Q: The target is a transcriptional regulator of the HxlR family from Candidatus Micrarchaeota, possibly one domain of it: MEEDAKQKCKTMDYMLDVFGKKWATRIFLRLLYAEKKMGFNEILRATPGINPKMLSDRLKSLEKHGLIKREVETSPIRTYYSLTEAGRDFRGAIEAMLAWNKKWDVITHSKNP
The starting binder is a 65-residue minibinder: PLKHLTEEQIDIVDEVADLFLTRAAELKEELKNGPEDPEETARELMDVMDTFFDLIKDFAEYLNQ

Backbone model:
């Protein structure tokens, strides 16, 4: 039957559940391309306009879906976030989206400087 | 391969992902609400999904170019 279509539907539902929420993609990208793990307040400052409750909810969602991990250090006590191996696998998709956009000139922010 | 993104690139990726995800969500909602042509609406949803899935699935080609 349409096993391939069922797989695509499940993947889309996953993507909608994670990235269909405001701020989720931007938070994920900050972590994906960060040179090191980031604390909660670092992410908050890097994501203008978000409030702490929204950030907490988005981080919990990304963690629940296996894209980031939360680690607690104890001297001093600090919480850090970083990508899982599965989360890091999205770098190719990010580059593909940028290339697709450039090829088809879909979203333009200043093409002729 | 990219080592970091500019703010413009972050905006572009966010907007591209939102384009596909928002359209998919709209079509799913339309299916729930009884569209005039359910089969065409479902076909459009599958087309959006196929396109987005190809971007996610084929990322290795861009890494090697």
């Amino acid at each position: 039957m349409e096993e391939d279509a069922k797989q695509k539907c499940k993947t889309m539902d996953y993507m909608l559940d994670v990235f269909g929420k405001k701020w989720a993609t931007r938070i994920f990208l900050r972590l994906l391309y960060a040179e090191k793990k980031m604390g909660f307040n670092e992410i908050l400052r890097a994501t203008p306009g978000i409030n702490p409750k929204m950030l907490s909810d988005r981080l919990k969602s990304l963690e629940k879906h296996g894209l980031i991990k939360r680690e607690v250090e104890t001297s001093p006590i600090r919480t850090y976030y970083s990508l899982t191996e599965a989360g890091r696998d999205f770098r190719g998709a990010i580059e593909a989206m940028l290339a697709w956009n450039k090829k088809w000139d879909v979203i333009t922010h200043s093409k002729n400087p | 391969p990219l080592k970091h993104l500019t703010e413009e690139q972050i905006d572009i990726v966010d907007e591209v992902a939102d384009l596909f995800l928002t359209r998919a969500a709209e079509l799913k909602e339309e299916l729930k609400n009884g569209p005039e042509d359910p089969e065409e609406t479902a076909r459009e949803l599958m087309d959006v999904m196929d396109t987005f899935f190809d971007l996610i699935k084929d990322f290795a080609e861009y890494l090697n170019q």
Which part of the target does it face?

A: Mostly helices. The target offers a greasy surface that includes Met12, Met15, Leu16, Phe19, Ala93, Met97, Leu98 and Trp100, with charged residues such as Lys8, Asp13, Arg26, Arg30 and Asp89 around it. The binder covers this with an N-terminal loop and two helices, called helix 1 and helix 2 here. Everything below, structures and effects alike, is calculated by a structure prediction model; nobody has measured binding.

Q: Start with helix 1. What about Glu7Arg?

A: In the starting design, the baseline for now, binder Glu7 forms a salt bridge with target Arg30. The variant is predicted to destabilize the complex strongly, so Glu7 stays. The model gives no dependable placement for the new arginine. A likely reason is charge: arginine cannot pair with Arg30 and would tend to repel it.

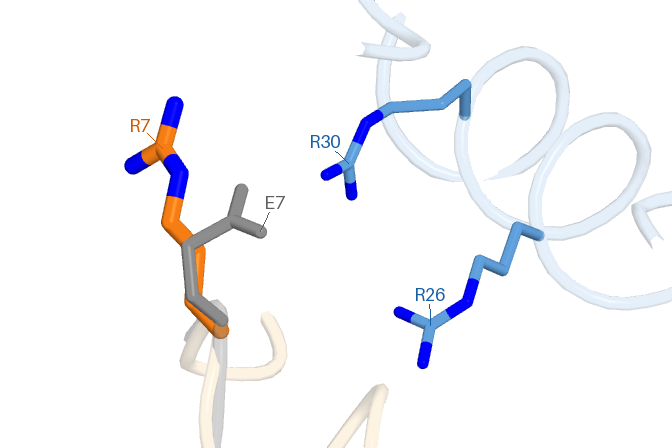
Close-up of Glu7Arg with target Arg26 and Arg30, showing the old side chain in gray, the new one in orange and the target's residues in blue. Only one of the repeated predictions is pictured each time, with dashes for its possible hydrogen bonds; only those that persist from model to model count as bonds in the text.

Q: Next, three changes at once: Glu15Met in helix 1, with Phe52Arg and Phe59Leu in helix 2?

A: Binder Glu15 touches target Ile107 and hydrogen-bonds to His109. Phe52 sits among Met12, Met15 and Met97, while Phe59 makes only slight contact with Asp89 and Ala93. Together the changes are predicted to be severely damaging, and the baseline is unchanged. None of the new side chains is placed reliably. Putting a charged arginine among three methionines probably hurts, but the variant cannot divide the blame.

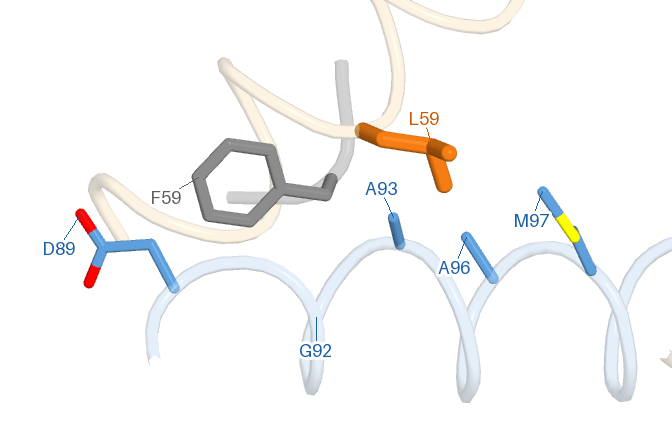
Close-up of Phe59Leu with target Asp89, Gly92, Ala93, Ala96 and Met97.

Q: And Phe59Trp alone?

A: Phe59 starts from the same slight contact with target Asp89 and Ala93. This variant is predicted to be tolerated, with about the same result, so phenylalanine remains. Tryptophan reaches target Tyr14, Met15, Asp89 and Phe90, and its side chain hydrogen-bonds to the backbone of Ala86. The extra contacts bring no clear predicted gain, and they don't show why.

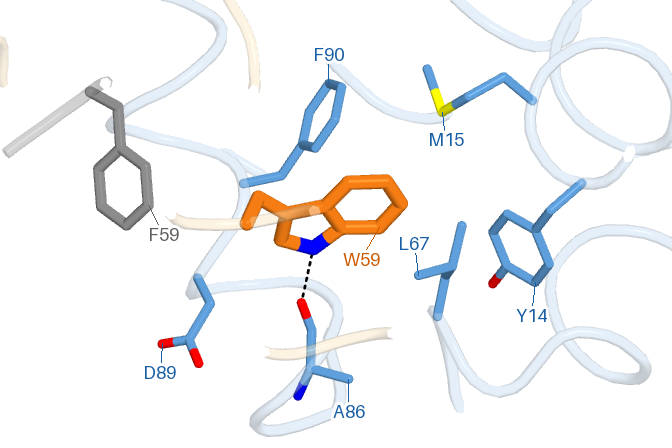
Close-up of Phe59Trp with target Tyr14, Met15, Leu67, Ala86, Asp89 and Phe90, the old binder laid onto the new pose.

Q: Further along helix 2, what does Tyr62Arg do?

A: Tyr62 has no steady contact with the target. Its replacement is predicted to be advantageous, and Arg62 joins the baseline. The arginine lies against target Glu85, Ala86 and Asp89 and forms a salt bridge with Asp89. The likely benefit is a positive charge placed beside acidic residues, where the tyrosine had no settled partner.

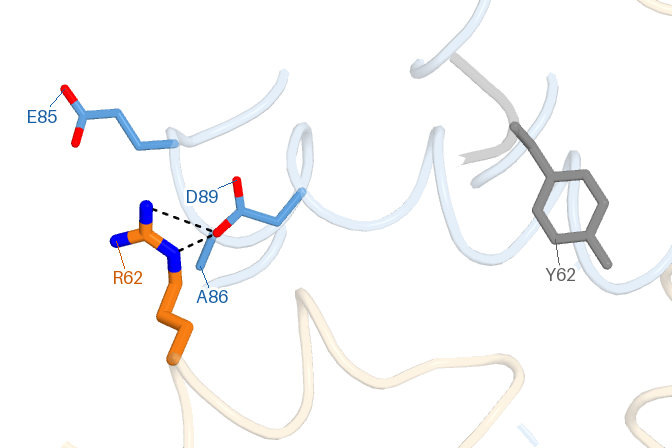
Close-up of Tyr62Arg with target Glu85, Ala86 and Asp89, the old binder laid onto the new pose.

Q: Back in helix 1, consider Asp14Leu.

A: Binder Asp14 touches target Thr25 and has a salt bridge with Arg26. Leucine there is predicted to be strongly damaging, so the aspartate is kept. Leu14 still touches both Thr25 and Arg26, which makes loss of the charge pairing the probable cause: a nonpolar side chain can contact an arginine but cannot neutralize it.

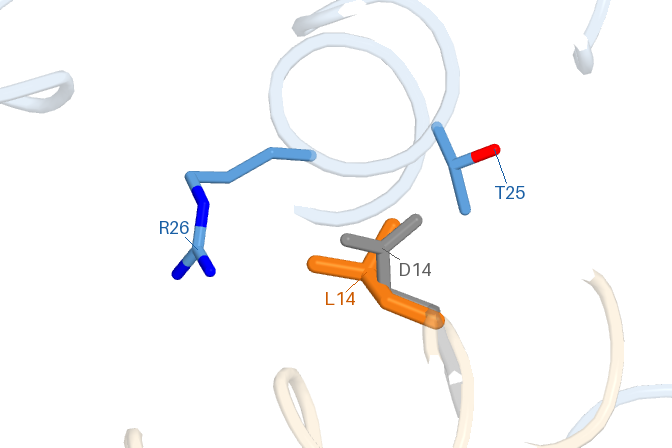
Close-up of Asp14Leu with target Thr25 and Arg26.

Q: Near the end of helix 2, is Asn64His any different?

A: Asn64 contacts target Gln7 and hydrogen-bonds to it. The histidine is predicted to be tolerated, with no real change in the outcome, and the baseline keeps asparagine. His64 still touches Gln7 but hydrogen-bonds to Thr11 instead. One polar side chain replaces another, which may be why little changes. Elsewhere, binder Glu8 loses its contact with His109 and Arg62 its contact with Glu85.

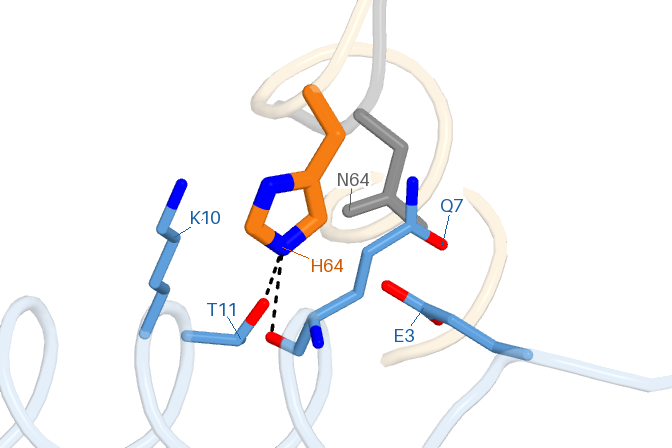
Close-up of Asn64His with target Glu3, Gln7, Lys10 and Thr11.

Q: What if helix 1 takes Glu8Asn, Ile12Leu and Val13Leu together?

A: Glu8 rests on target His109, Ile12 on Leu98 and Asn101, and Val13 on Leu29, Ile94 and Leu98. The combination is predicted to destabilize the complex strongly, and none of it is carried forward. The model settles on no trustworthy position for the three new residues, so the contacts offer no explanation, and the harm cannot be assigned to any one change.

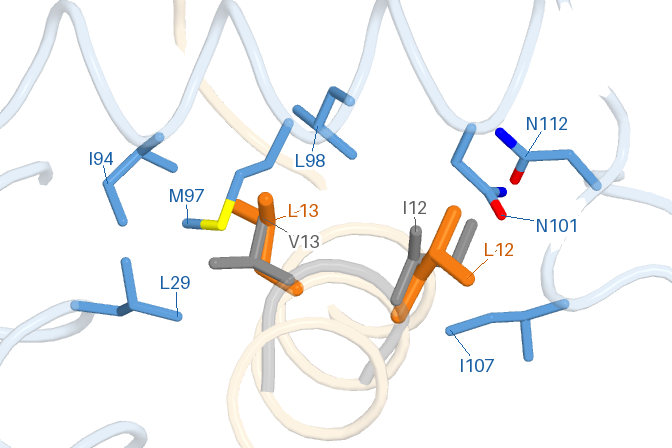
Close-up of Val13Leu and Ile12Leu with target Leu29, Ile94, Met97, Leu98, Asn101, Ile107 and Asn112.

Q: Then Ala24Ile, also in helix 1?

A: Ala24 touches target Met12. The isoleucine is predicted to stabilize the complex, and it enters the baseline. It meets the same residue, Met12, so the gain plausibly comes from a larger nonpolar side chain offering that methionine more surface. Around it, binder Lys28 gains contact with target Leu16, while Met49 loses contact with Lys8.

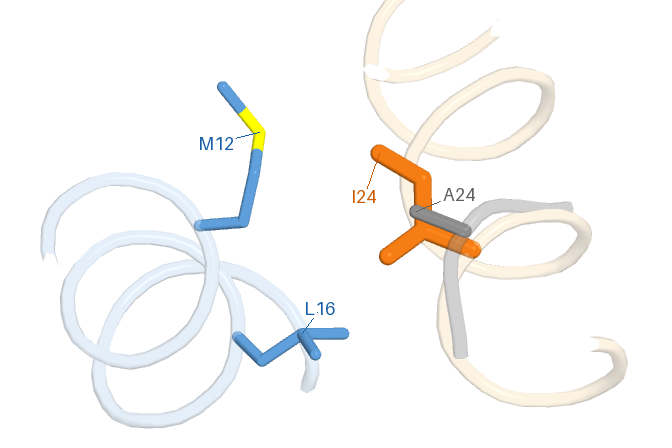
Close-up of Ala24Ile with target Met12 and Leu16.

Q: Would Phe53Trp in helix 2 matter?

A: Phe53 lies over target Lys8, Thr11 and Met12. As a single change, tryptophan is predicted to be neutral, and phenylalanine stays in the baseline. Trp53 touches the same three residues, consistent with one large aromatic standing in for another. Binder Leu19 gains Trp100 and Ala25 gains Leu16, while Lys28 loses Leu16.

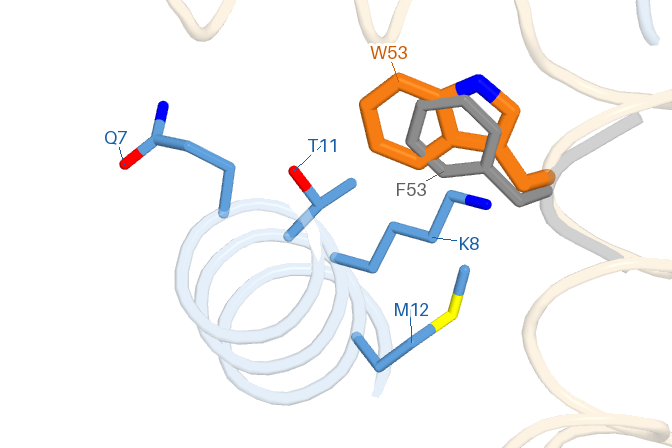
Close-up of Phe53Trp with target Gln7, Lys8, Thr11 and Met12.

Q: What about Leu63Ile, late in helix 2?

A: Leu63 contacts target Thr11 and Tyr14. Isoleucine is predicted to be tolerated, at about the baseline's level, and is not adopted. It keeps Tyr14 but lets go of Thr11, to which binder Asn64 now hydrogen-bonds. The two side chains are equally nonpolar and the same size, so a small effect is unsurprising.

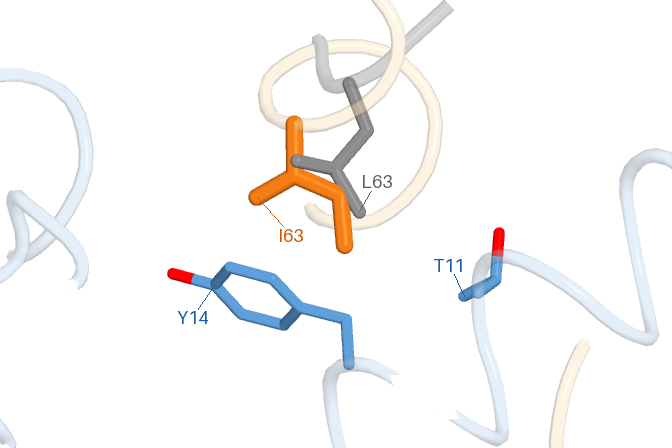
Close-up of Leu63Ile with target Thr11 and Tyr14.

Q: And a bulkier side chain there, Leu63Phe?

A: The baseline leucine again starts on target Thr11 and Tyr14. Phenylalanine, too, is predicted to make little difference, so Leu63 stays. Phe63 holds on to Tyr14 and loses Thr11, just as isoleucine does. The position seems to accept nonpolar side chains of different shapes, perhaps because Tyr14 is a broad aromatic partner.

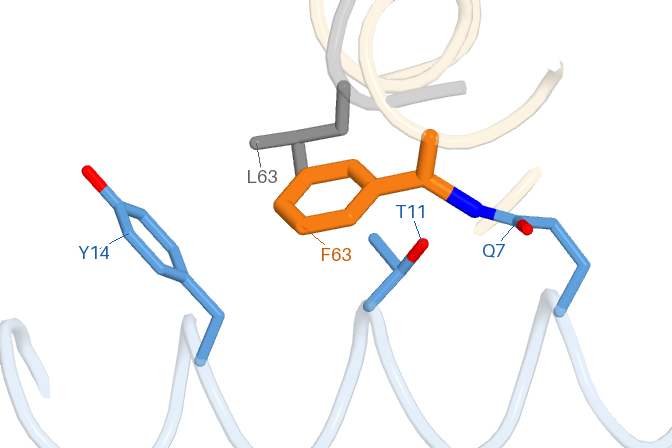
Close-up of Leu63Phe with target Gln7, Thr11 and Tyr14.

Q: In helix 1, how does Ile12Val fare?

A: Ile12 sits against target Leu98 and Asn101. The valine is predicted to leave the complex about as stable as before, and the baseline retains isoleucine. Val12 touches the same two residues; it is slightly smaller but just as nonpolar, which probably explains the small effect. Binder Lys28 loses its contact with Leu16.

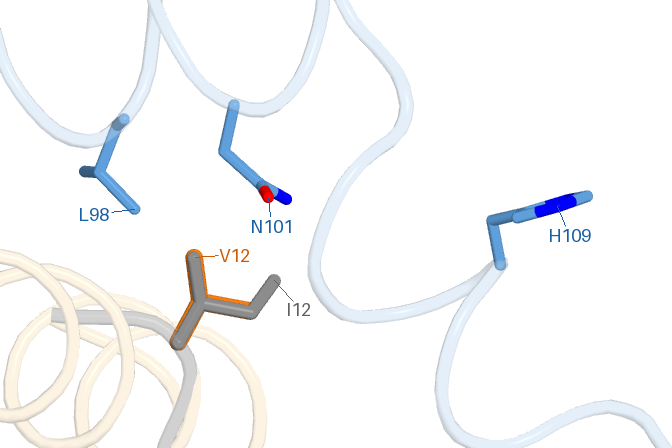
Close-up of Ile12Val with target Leu98, Asn101 and His109.

Q: Now Pro1Arg in the loop, with Glu15Asp and Phe20Trp in helix 1?

A: Pro1 only grazes target Glu95. Glu15 touches Ile107 and hydrogen-bonds to His109, and Phe20 rests on Trp100. The set is predicted to be strongly damaging and is dropped. Yet all three new residues keep their predecessors' partners. Binder Leu5 loses Ile94, Ile56 loses Met15 and Met49 gains Lys8, but these shifts don't clearly account for so large a drop, and no single change can be blamed.

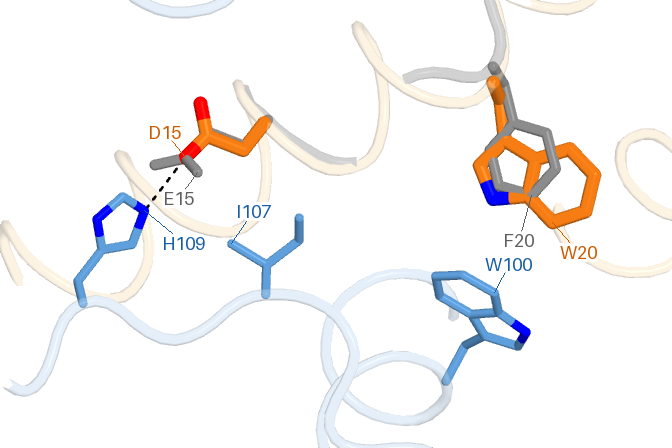
Close-up of Glu15Asp and Phe20Trp with target Trp100, Ile107 and His109.

Q: Another triple: Pro1Asn and Leu2Ala in the loop, Leu21Ile in helix 1?

A: Pro1 has its slight contact with target Glu95. Leu2 touches Glu95 and hydrogen-bonds to it through its own backbone, while Leu21 lies against Met15, Leu16 and Phe19. The variant is predicted to destabilize the complex strongly, leaving the baseline as it was. Asn1 and Ala2 have no steady contact with the target, and Ile21 loses Met15. The loop's loosened hold may contribute, though the changes are not separated.

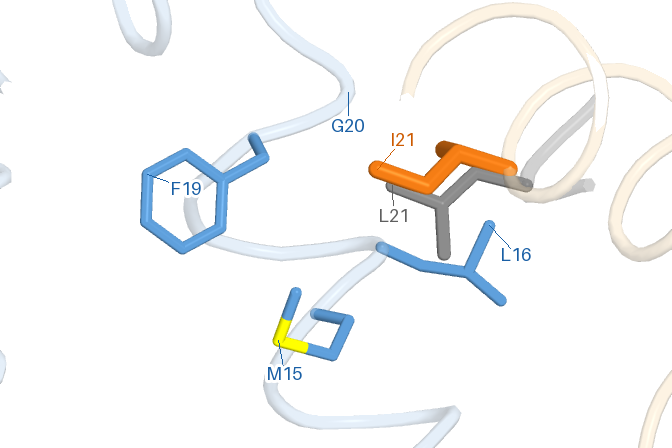
Close-up of Leu21Ile with target Met15, Leu16, Phe19 and Gly20.

Q: Try Pro1Ser, Ala17Met and Phe53Trp together.

A: Pro1 grazes target Glu95, Ala17 just reaches Met97, and Phe53 covers Lys8, Thr11 and Met12. This trio is predicted to be advantageous, and all three changes enter the baseline. Ser1 is still at the margin. Met17 now meets Met15, Phe19, Phe90 and Met97, and Trp53 adds Gln7 to its earlier partners. Phe53Trp alone was neutral on this same baseline, so the longer nonpolar Met17 is a plausible contributor, but neither it nor Ser1 has been tested alone.

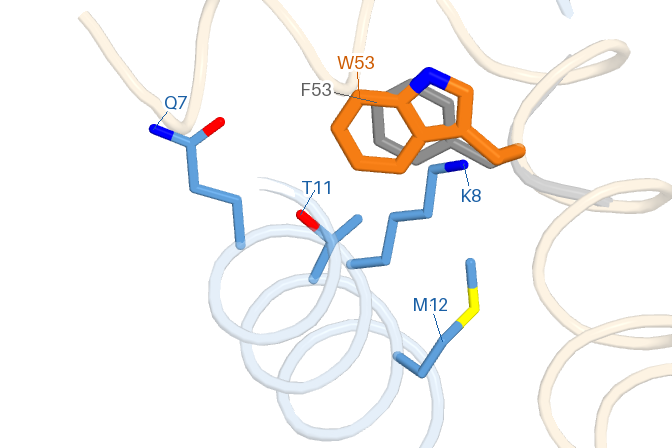
Close-up of Phe53Trp with target Gln7, Lys8, Thr11 and Met12.

Q: Could helix 1 take a charge at Val13Glu?

A: Val13 lies among target Leu29, Ile94 and Leu98. Glutamate is predicted to be severely damaging, so valine stays. Glu13 hydrogen-bonds to Tyr33 and touches Ile94 and Leu98, but loses Leu29. Binder Leu2 also loses its contact with Glu95 and its backbone hydrogen bonds to Arg91 and Glu95. Burying a charge against nonpolar residues probably costs more than one hydrogen bond returns.

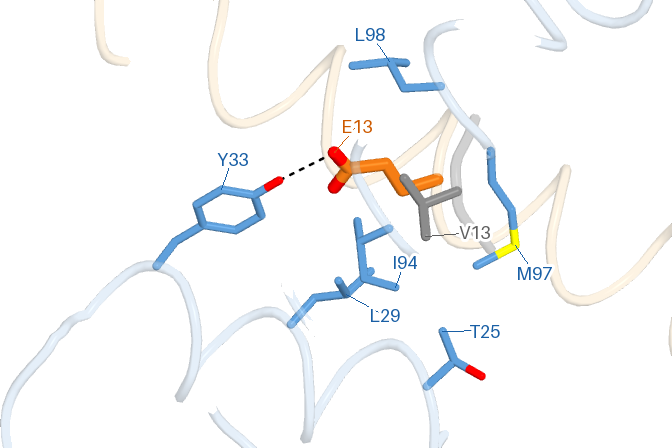
Close-up of Val13Glu with target Thr25, Leu29, Tyr33, Ile94, Met97 and Leu98.

Q: In helix 2, what of Trp53His, Leu55Phe and Leu63Ile combined?

A: Trp53 touches target Gln7, Lys8, Thr11 and Met12; Leu55 touches Ala96, Met97 and Trp100; Leu63 touches Tyr14. The combination is predicted to be tolerated, with no clear shift, and the baseline stands. His53 keeps only Lys8 and Met12, while Phe55 and Ile63 hold all their predecessors' contacts. Those retained nonpolar contacts may help, though opposing effects could also cancel.

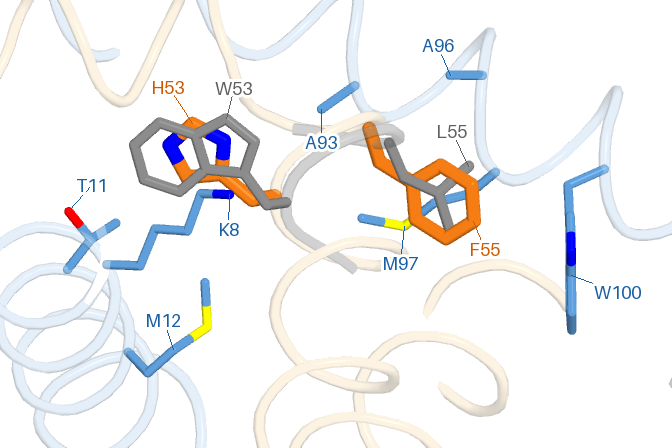
Close-up of Leu55Phe and Trp53His with target Lys8, Thr11, Met12, Ala93, Ala96, Met97 and Trp100.

Q: And Phe52Met, in the same helix?

A: Phe52 sits among target Met12, Met15 and Met97. Methionine is predicted to perform about as well, so the change is not adopted. Met52 keeps Met12 but loses the other two. It remains a sizeable nonpolar side chain, which may be enough here. Binder Val16 gains Ile107, and Leu55 loses Met97.

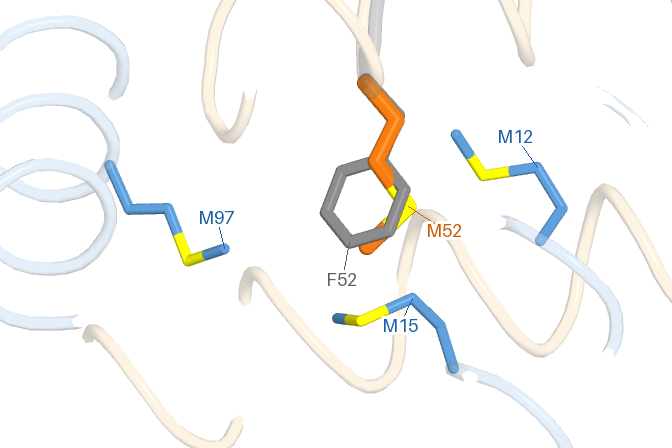
Close-up of Phe52Met with target Met12, Met15 and Met97.

Q: Which design comes out best overall?

A: The baseline carrying Pro1Ser, Ala17Met, Ala24Ile, Phe53Trp and Tyr62Arg, which is predicted to be far better than the start: SLKHLTEEQIDIVDEVMDLFLTRIAELKEELKNGPEDPEETARELMDVMDTFWDLIKDFAERLNQ

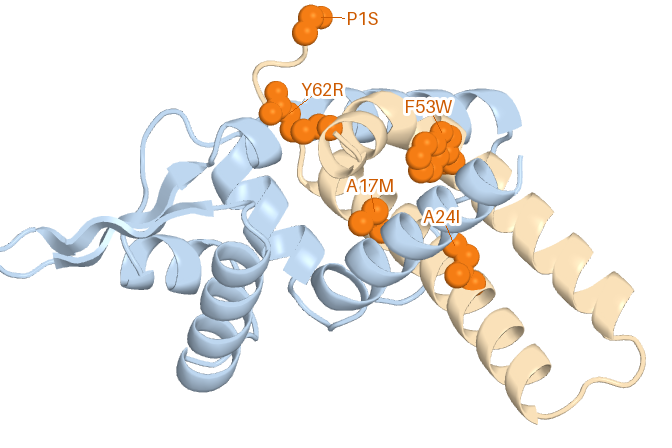
The whole final complex, with the target in pale blue, the binder in pale orange and the side chains that differ from the start as orange spheres.

Q: So what does this target want from a binder?

A: The predictions favor matched charges at the rim. Acidic residues at binder positions 7 and 14 suit target Arg30 and Arg26, and reversing or removing those charges is predicted to be costly. A basic residue at 62 suits target Asp89.

In the middle, they favor nonpolar side chains. Position 13 should avoid glutamate, and valine is the safe choice, since leucine there was tried only within a damaging set. Position 12 accepts isoleucine or valine, and 24 gains from isoleucine over alanine. Methionine at 17 looks promising, but its benefit is not isolated. Position 52 accepts phenylalanine or methionine; arginine appeared only in a damaging combination.

Other places are forgiving. Position 63 takes leucine, isoleucine or phenylalanine, 59 takes phenylalanine or tryptophan, and 64 takes asparagine or histidine. Position 53 takes either large aromatic, and histidine was tolerated there alongside other changes.

Caution is sensible at 2, 15, 20 and 21, where changes appeared only in damaging groups and the culprit is unknown. Added contacts alone are also a weak guide: Phe59Trp gained several without a clear predicted benefit.